User: The target is the transcription repressor NadR from Bacillota.

Target sequence: MTAEERREFILKELLNGSEIISANTFAKDLDVSRQIIVGDIALLRALGYNIEATPKGYFLGEASRPSGVTKIVCSNHKKNQMMEELYTVVDNGGAILDVQIEHHLYGKLIGAMNLYSRYDIEEFAAKIKKSNAILLSGLTDGQHEHTIWCNDEKVMDRVILALQEKGLIV

Starting minibinder sequence: MDENKPQTATVQDIVINGNGEFASRITFKDDDTGEETEVYLYGPLEKFGEFMEFMDKKLEDKKIKASLKELKDFAKDKDIEIIVDN

Structure prediction before any mutation:
Amino acid sequence: MTAEERREFILKELLNGSEIISANTFAKDLDVSRQIIVGDIALLRALGYNIEATPKGYFLGEASRPSGVTKIVCSNHKKNQMMEELYTVVDNGGAILDVQIEHHLYGKLIGAMNLYSRYDIEEFAAKIKKSNAILLSGLTDGQHEHTIWCNDEKVMDRVILALQEKGLIV
Amino acid sequence: MDENKPQTATVQDIVINGNGEFASRITFKDDDTGEETEVYLYGPLEKFGEFMEFMDKKLEDKKIKASLKELKDFAKDKDIEIIVDN
């Protein structure tokens, strides 16, 4: 099970009910350390999910109940195709929620993006050129992953197909 | 783990969010016993560069060598929250 699949499992379990689920329960169910679950929760909260922490465990706040669907894609594009990748997603009805970059010394770098339009993409591109060389380098020069959001599976299928037809993802 | 003794530290992940914050998960491994301690940092994004500089200064032969005390002192000095998860 990949880390991304594990985080999707965590979200699905929190969504399925109003019950509070402990880090130890997730760790046992997913056969990982409690520490890995704590990190997964921290990452999901940084991505914008309203996961509440209590002494007994975690639950999703009502405002964070997801609408639509998400999927993680692995980018496979040339250095100058960052903008084409991002535009293809939004032009086909999707959004880009984040970027995930493997760094050889600092582990997985994850940047929140939340790009729903070409305007959002252009603002983001200008901002990262000024202030975040590591994130920019990963988006242009390296393999990276994105979490894509769509209203439904049909829109998701269209976005994925468009990216595949352009050779932009694996 | 002796908090004053430099140990091997591994940065597991770093998250940057749209609220102007960063978070990091770091594992300290006691070089004598193999005992591992998880550490979480949470701070304002403007401190991210200083965090990267701190880690770069502790880089020895592709490994990060720092004591837990040094990291705690750095975090306190820079208004970065640190949580040790035993």
């Amino acid at each position: 099970m990949t880390a991304e699949e594990r985080r999707e499992f965590i979200l699905k379990e929190l969504l399925n009910g109003s019950e509070i689920i402990s880090a130890n329960t997730f760790a046992k169910d997913l056969d990982v350390s409690r520490q890995i679950i704590v990190g997964d929760i921290a990452l999901l909260r940084a991505l914008g999910y309203n996961i509440e922490a209590t002494p007994k465990g975690y639950f999703l706040g009502e405002a964070s109940r997801p609408s639509g669907v998400t999927k993680i894609v692995c980018s496979n594009h040339k250095k100058n195709q960052m903008m084409e990748e991002l535009y293809t997603v939004v032009d086909n009805g999707g959004a880009i929620l984040d970027v995930q970059i493997e760094h050889h010394l600092y582990g997985k770098l994850i940047g929140a993006m939340n790009l729903y339009s070409r305007y959002d993409i252009e603002e983001f591109a200008a901002k990262i050129k000024k202030s975040n060389a590591i994130l920019l380098s990963g988006l242009t020069d390296g393999q990276h992953e994105h979490t894509i959001w769509c209203n439904d599976e049909k829109v998701m299928d269209r976005v994925i197909l468009a990216l595949q037809e352009k050779g932009l993802i694996v | 783990m002796d908090e004053n003794k430099p140990q091997t530290a591994t940065v597991q992940d770093i998250v940057i969010n749209g609220n102007g914050e960063f978070a990091s998960r770091i594992t300290f491994k006691d070089d004598d016993t193999g005992e591992e301690t998880e550490v979480y940092l949470y701070g304002p994004l403007e401190k991210f560069g200083e965090f990267m500089e701190f880690m770069d200064k502790k880089l020895e032969d592709k490994k990060i060598k720092a004591s837990l005390k040094e990291l705690k002192d750095f975090a306190k000095d820079k208004d970065i929250e640190i949580i040790v998860d035993n």

Reply: All structures and binding changes here are computed by a model, not measured.

User: How does V11E+I14V+Y40E in the binder compare with the starting design?

Reply: It comes out behind in the prediction, so the start remains the reference, the design each edit is made on and judged against. Originally, binder V11 and I14 rest against target Y106, I14 also touches target L109, and binder Y40 lies on target G39. The candidate cannot be placed reliably. Adding charges and trimming nonpolar surface probably undermines this packing, but no single edit can be blamed.

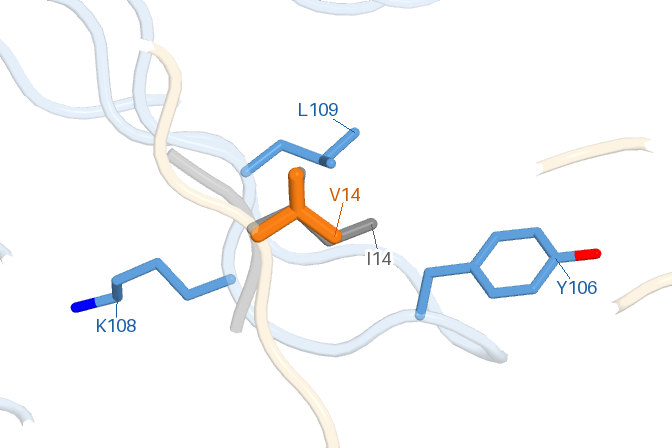
I14V overlaid on the reference pose, with the old side chain gray, the new one orange, and target Y106, K108 and L109 blue. Here and below, any dashes link polar atoms that lie close in one sampled model; the text follows the consensus of the predictions, so the two can differ.

User: What does D56Y do?

Reply: It is predicted to impair binding. D56, on the binder's first helix, hydrogen-bonds to target Y106, whereas the tyrosine version has no dependable pose. A large ring may be unable to fit where the short carboxylate does.

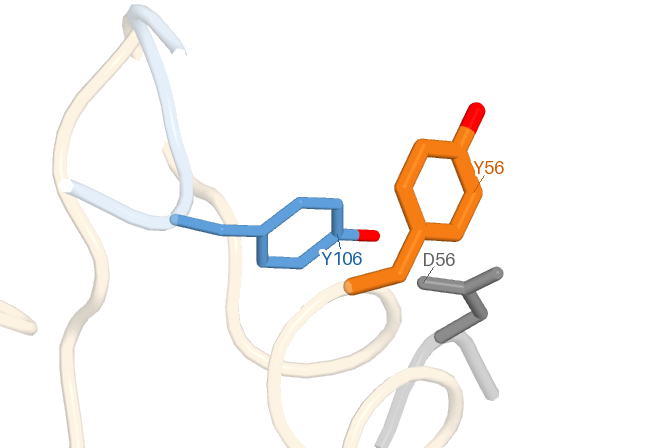
D56Y beside target Y106.

User: And N86A, at the end of the chain?

Reply: Predicted binding is about the same, and the edit is not kept. Binder N86 only grazes target Q35, and alanine makes no lasting contact. Some packing appears elsewhere, including binder I83 against target V38, without evident benefit. This terminal side chain seems dispensable.

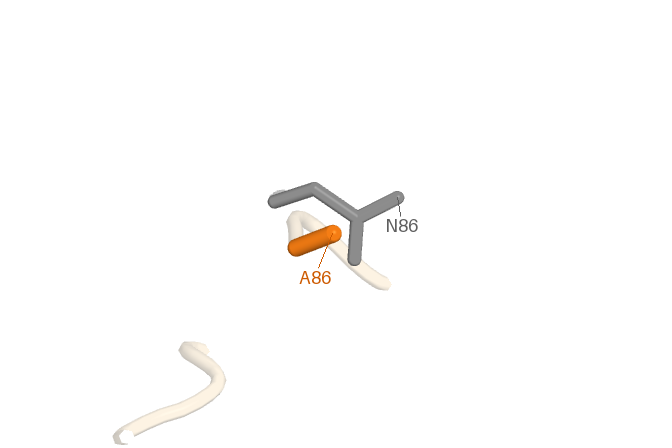
The binder's N86A edit in close-up.

User: How does N17F fare?

Reply: This candidate is a poorer predicted binder. N17, in the binder's first strand, sits against target A46; with phenylalanine, the model settles on no clear arrangement. The site may be too tight for an aromatic ring.

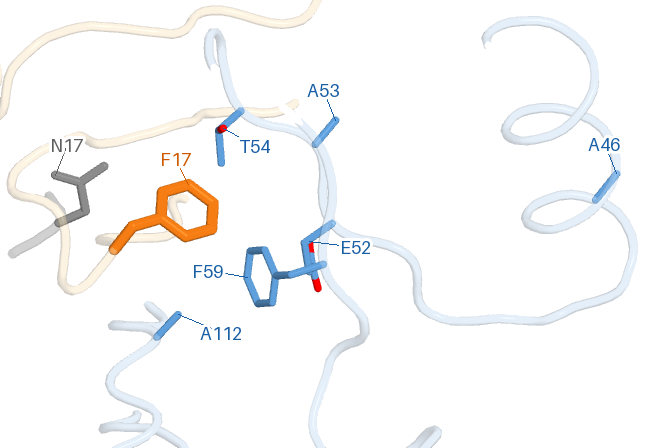
N17F with target residues including A46, F59 and A112.

User: What about I16H?

Reply: By the model, it is less likely to bind. The backbone of binder I16 hydrogen-bonds to those of target I110 and A112, pairing strand with strand, and the histidine candidate has no trustworthy placement. Histidine offers the same backbone groups, so its polarity or its lower preference for a strand is a plausible cause.

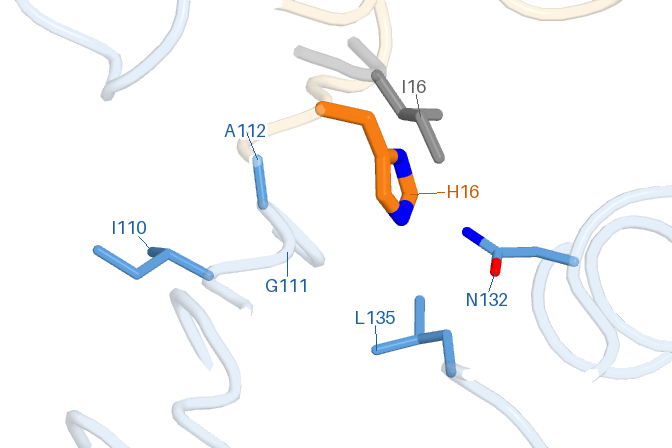
I16H near target I110, A112 and L135.

User: Does E38L change anything?

Reply: It comes out roughly level in the prediction, so the reference stands. Neither side chain at this position in the binder's third strand touches the target consistently, which may be why. Binder V15 loses its contact with target L43 at no apparent cost.

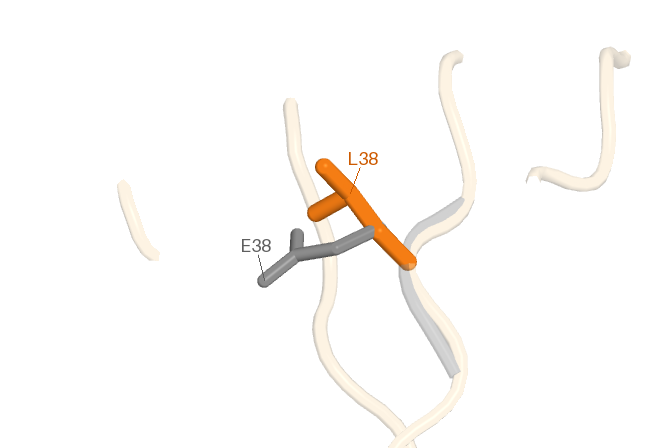
The binder's E38L edit in close-up.

User: What happens with D13E?

Reply: Predicted binding is far stronger, and this candidate becomes the reference. In the binder's first strand, D13 merely brushes target Y106 and K108, while E13 forms a salt bridge with target R7. The charge is unchanged, so the extra methylene probably supplies the necessary reach. Binder A23 and R25 also gain packing against target L43 and A3, respectively, and binder Y40 gains a hydrogen bond to target R6.

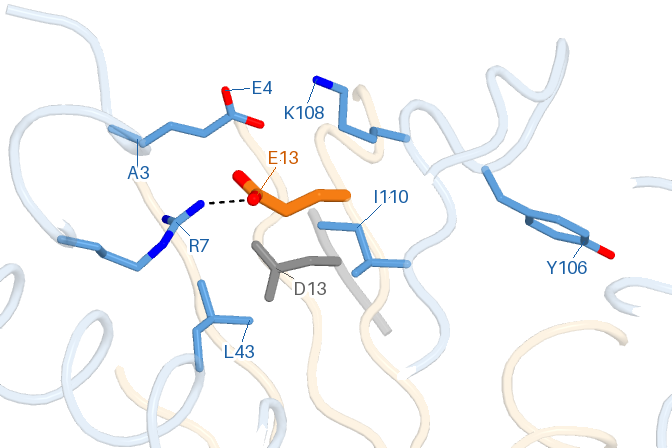
D13E among target R7, Y106 and K108.

User: With E13 in place, what does Y40R do?

Reply: It comes out behind in the prediction. Binder Y40 hydrogen-bonds to target R6 and covers target I36, G39 and L43. Arginine instead reaches target L47 and the backbone of A46 in a shifted pose. Binder E13 loses its salt bridge, and binder Q12 its backbone pairing with target K108. A neutral ring likely suits this helical surface beside an arginine better than another positive charge.

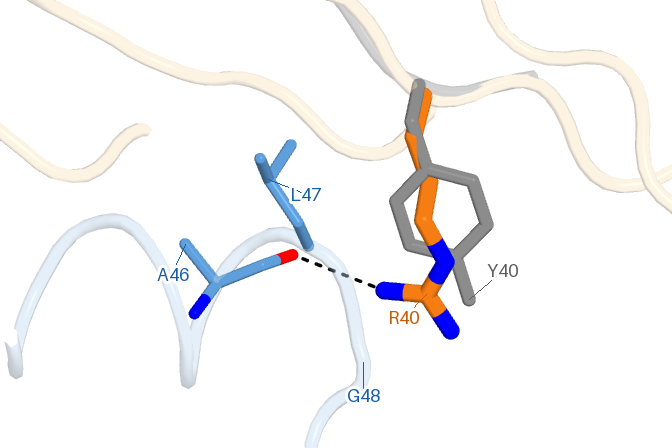
Y40R with target A46, L47 and G48.

User: And E13I?

Reply: That is a far poorer predicted binder. Isoleucine cannot form the salt bridge to target R7, and no reliable complex emerges. Together with the aspartate comparison, this suggests that the position needs both negative charge and length.

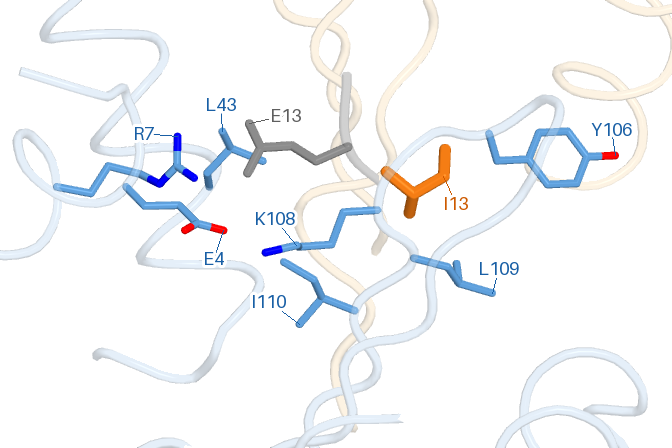
E13I overlaid on the reference pose, near target R7, L43 and K108.

User: How does N17F behave on the current reference?

Reply: Predicted binding is much weaker. Here binder N17 both touches target A46 and hydrogen-bonds to its backbone. Phenylalanine cannot make that bond and leans on target R45 instead. Binder E13 loses its salt bridge and binder V15 parts from target L43 and L47, though binder L59 gains contact with target L105. The ring appears to unsettle its neighbours along the strand.

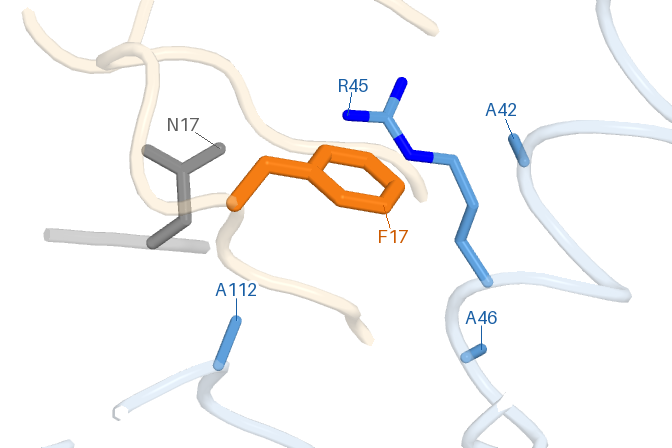
N17F beside target A42, R45 and A46.

User: What is the effect of D85K?

Reply: The edit is predicted to impair binding. D85, in the binder's tail, hydrogen-bonds to target S33 and rests on target I36. Lysine keeps the packing but loses the bond, probably because its amine cannot accept a hydrogen bond as a carboxylate can.

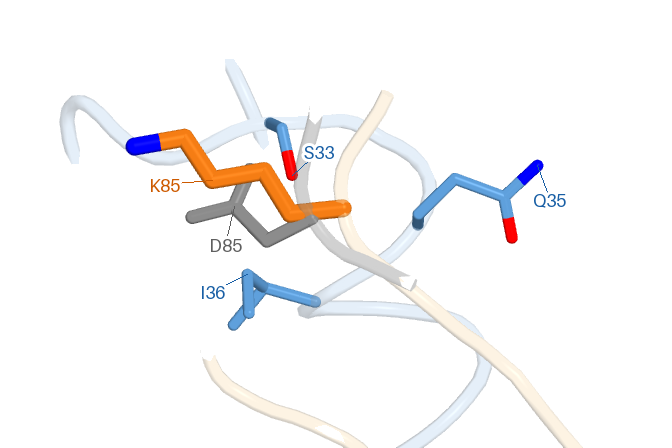
D85K with target S33, Q35 and I36.

User: What about V11T?

Reply: Predicted binding hardly changes, and valine stays. Both side chains lie against target Y106. Threonine has nearly the same branched shape, which seems sufficient here despite its hydroxyl.

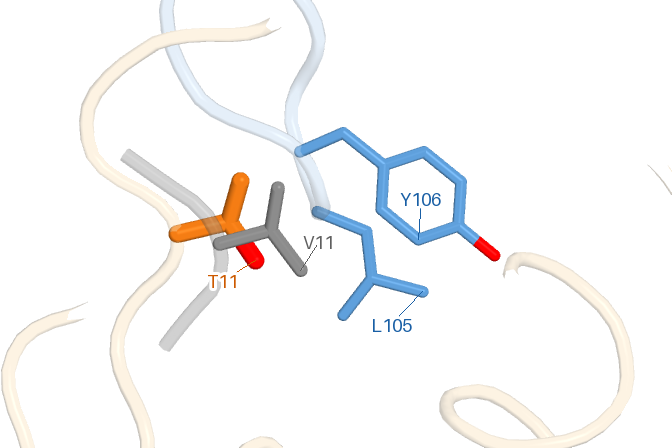
V11T next to target L105 and Y106.

User: How does E13Q+S24V+M52I compare?

Reply: It comes out far behind in the prediction. Binder Q13 makes only glancing contacts, with no salt bridge to target R7. Binder S24 skims target L43 whereas V24 makes no stable contact, and binder I52 keeps methionine's packing on target Y106 and I134. Elsewhere contacts are traded, with binder N17 losing its hydrogen bond and D56 regaining one. The missing charge is the likeliest cause, given E13I, but the edits are not separated.

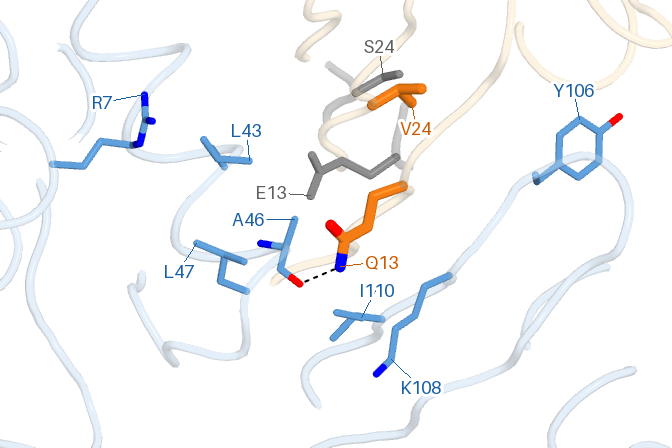
E13Q+S24V with target residues including R7, L43 and K108.

User: And I14Y+V15W+Y42F?

Reply: This candidate is much less likely to bind, by the model. In the reference, binder I14 pairs with the target strand and touches target Y106 and L109. Binder V15 nestles among target L43, A46, L47 and I110, and binder Y42 meets target A42. The edited binder finds no convincing pose. Large aromatics may crowd the strand pairing, although the lost Y42 hydroxyl could also matter.

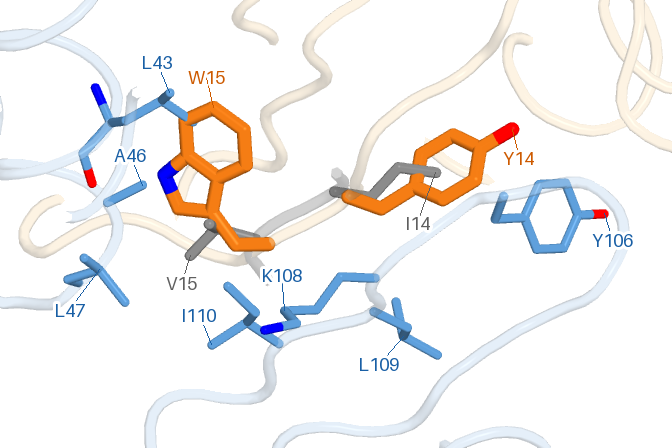
I14Y+V15W overlaid on the reference pose, near target L43, L47, Y106 and I110.

User: What does F48L+M55L+V84I do?

Reply: It is a better predicted binder, and all three edits pass into the reference. Their own contacts do not explain why: binder position 48 still has no steady partner, 55 still rests on target Y106, and 84 still just grazes target Q35. Binder D56 recovers its hydrogen bond to target Y106, while binder V15 loses touch with target L43. Subtle repacking of the binder's helix is possible, but no one edit can be credited.

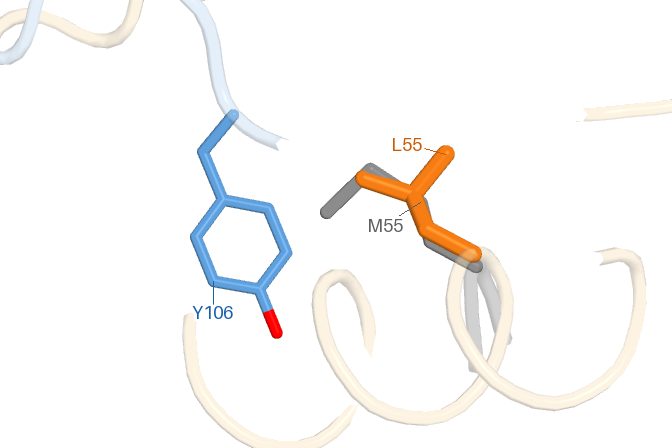
M55L beside target Y106.

User: What happens with G18L?

Reply: It comes out far ahead in the prediction and becomes the reference. G18, in the loop after the binder's first strand, scarcely reaches target A112. Leucine lies against F124, K127 and I128 on a target helix, probably burying nonpolar surface that glycine leaves open, including the lysine's hydrocarbon stem. Binder N19 also gains a hydrogen bond to target K127, and binder N17 moves its packing from target A46 to A112.

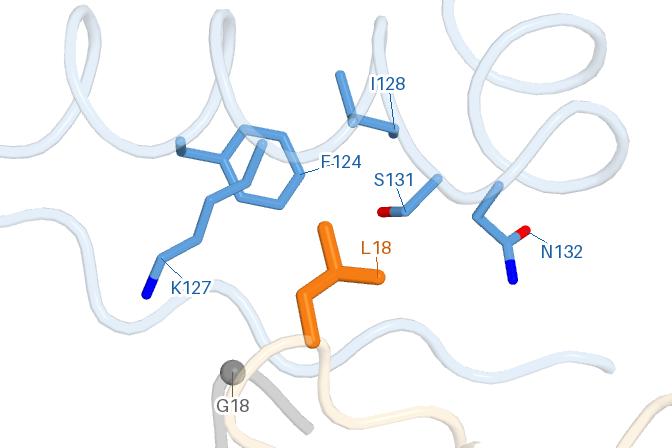
G18L with target F124, K127 and I128.

User: How about V15I?

Reply: The prediction is essentially a tie, so V15 is retained. Isoleucine touches the same target residues, L43, A46, L47 and I110. The pocket seems to tolerate an extra carbon without rewarding it.

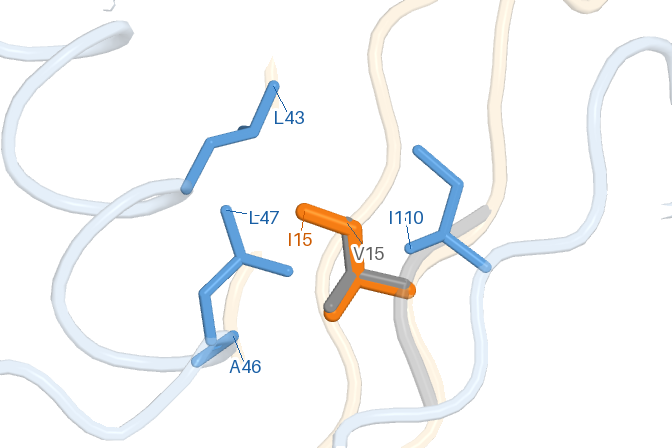
V15I among target L43, A46, L47 and I110.

User: And V11T+E38F+Y40T?

Reply: Predicted binding is weaker, and the reference is unchanged. Binder T40 keeps only the contact with target G39, giving up tyrosine's hydrogen bond to target R6 and its packing on I36 and L43. Binder F38 touches target I36, as E38 now does, while binder T11 slips away from target Y106. Since V11T alone is neutral on an earlier reference, Y40T is the main suspect, though it is not isolated.

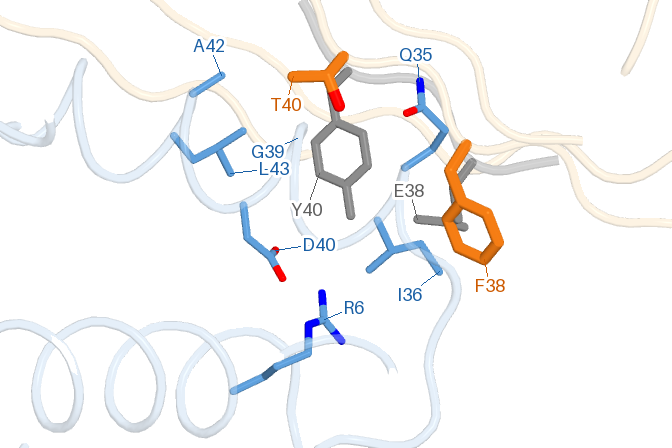
E38F+Y40T with target residues including R6, I36, G39 and L43.

User: Which design is best overall?

Reply: The one carrying D13E+G18L+F48L+M55L+V84I. It is a far better predicted binder than the start, and its interface is modelled with confidence.

Its sequence: MDENKPQTATVQEIVINLNGEFASRITFKDDDTGEETEVYLYGPLEKLGEFMEFLDKKLEDKKIKASLKELKDFAKDKDIEIIIDN

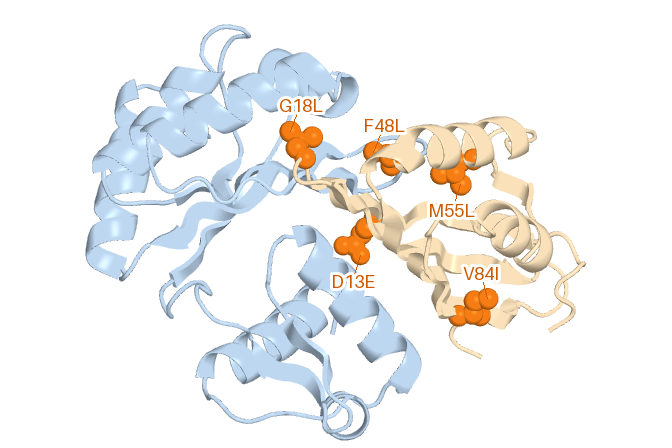
The whole final complex, with the target pale blue, the binder pale orange, and side chains that differ from the start as orange spheres.

User: What does this target want from a binder?

Reply: The predictions favor a binder strand whose backbone, at positions 12, 14 and 16, pairs with target K108, I110 and A112. Compact, branched nonpolar side chains suit binder positions 14 to 16, with valine or isoleucine equally acceptable at 15. The clearest preferences lie on either side: a glutamate at 13, long enough to reach target R7, and a leucine at 18 to cover target F124, K127 and I128.

Around that strand, they favor a small hydrogen-bonding residue at binder 17 for the backbone of target A46, tyrosine at binder 40 for target R6 and the helix around G39, and aspartate at binder 85 for target S33. Target Y106 is surrounded by binder V11, I14, M52 and L55, with binder D56 supplying a hydrogen bond.

On the binder, the predictions argue against shortening or neutralizing E13, histidine at 16, bulky rings at 17 or 56, and positive charge at 40 or 85. Large aromatics at 14 and 15 and a small side chain at 40 also look unfavorable, though that evidence comes only from combined edits.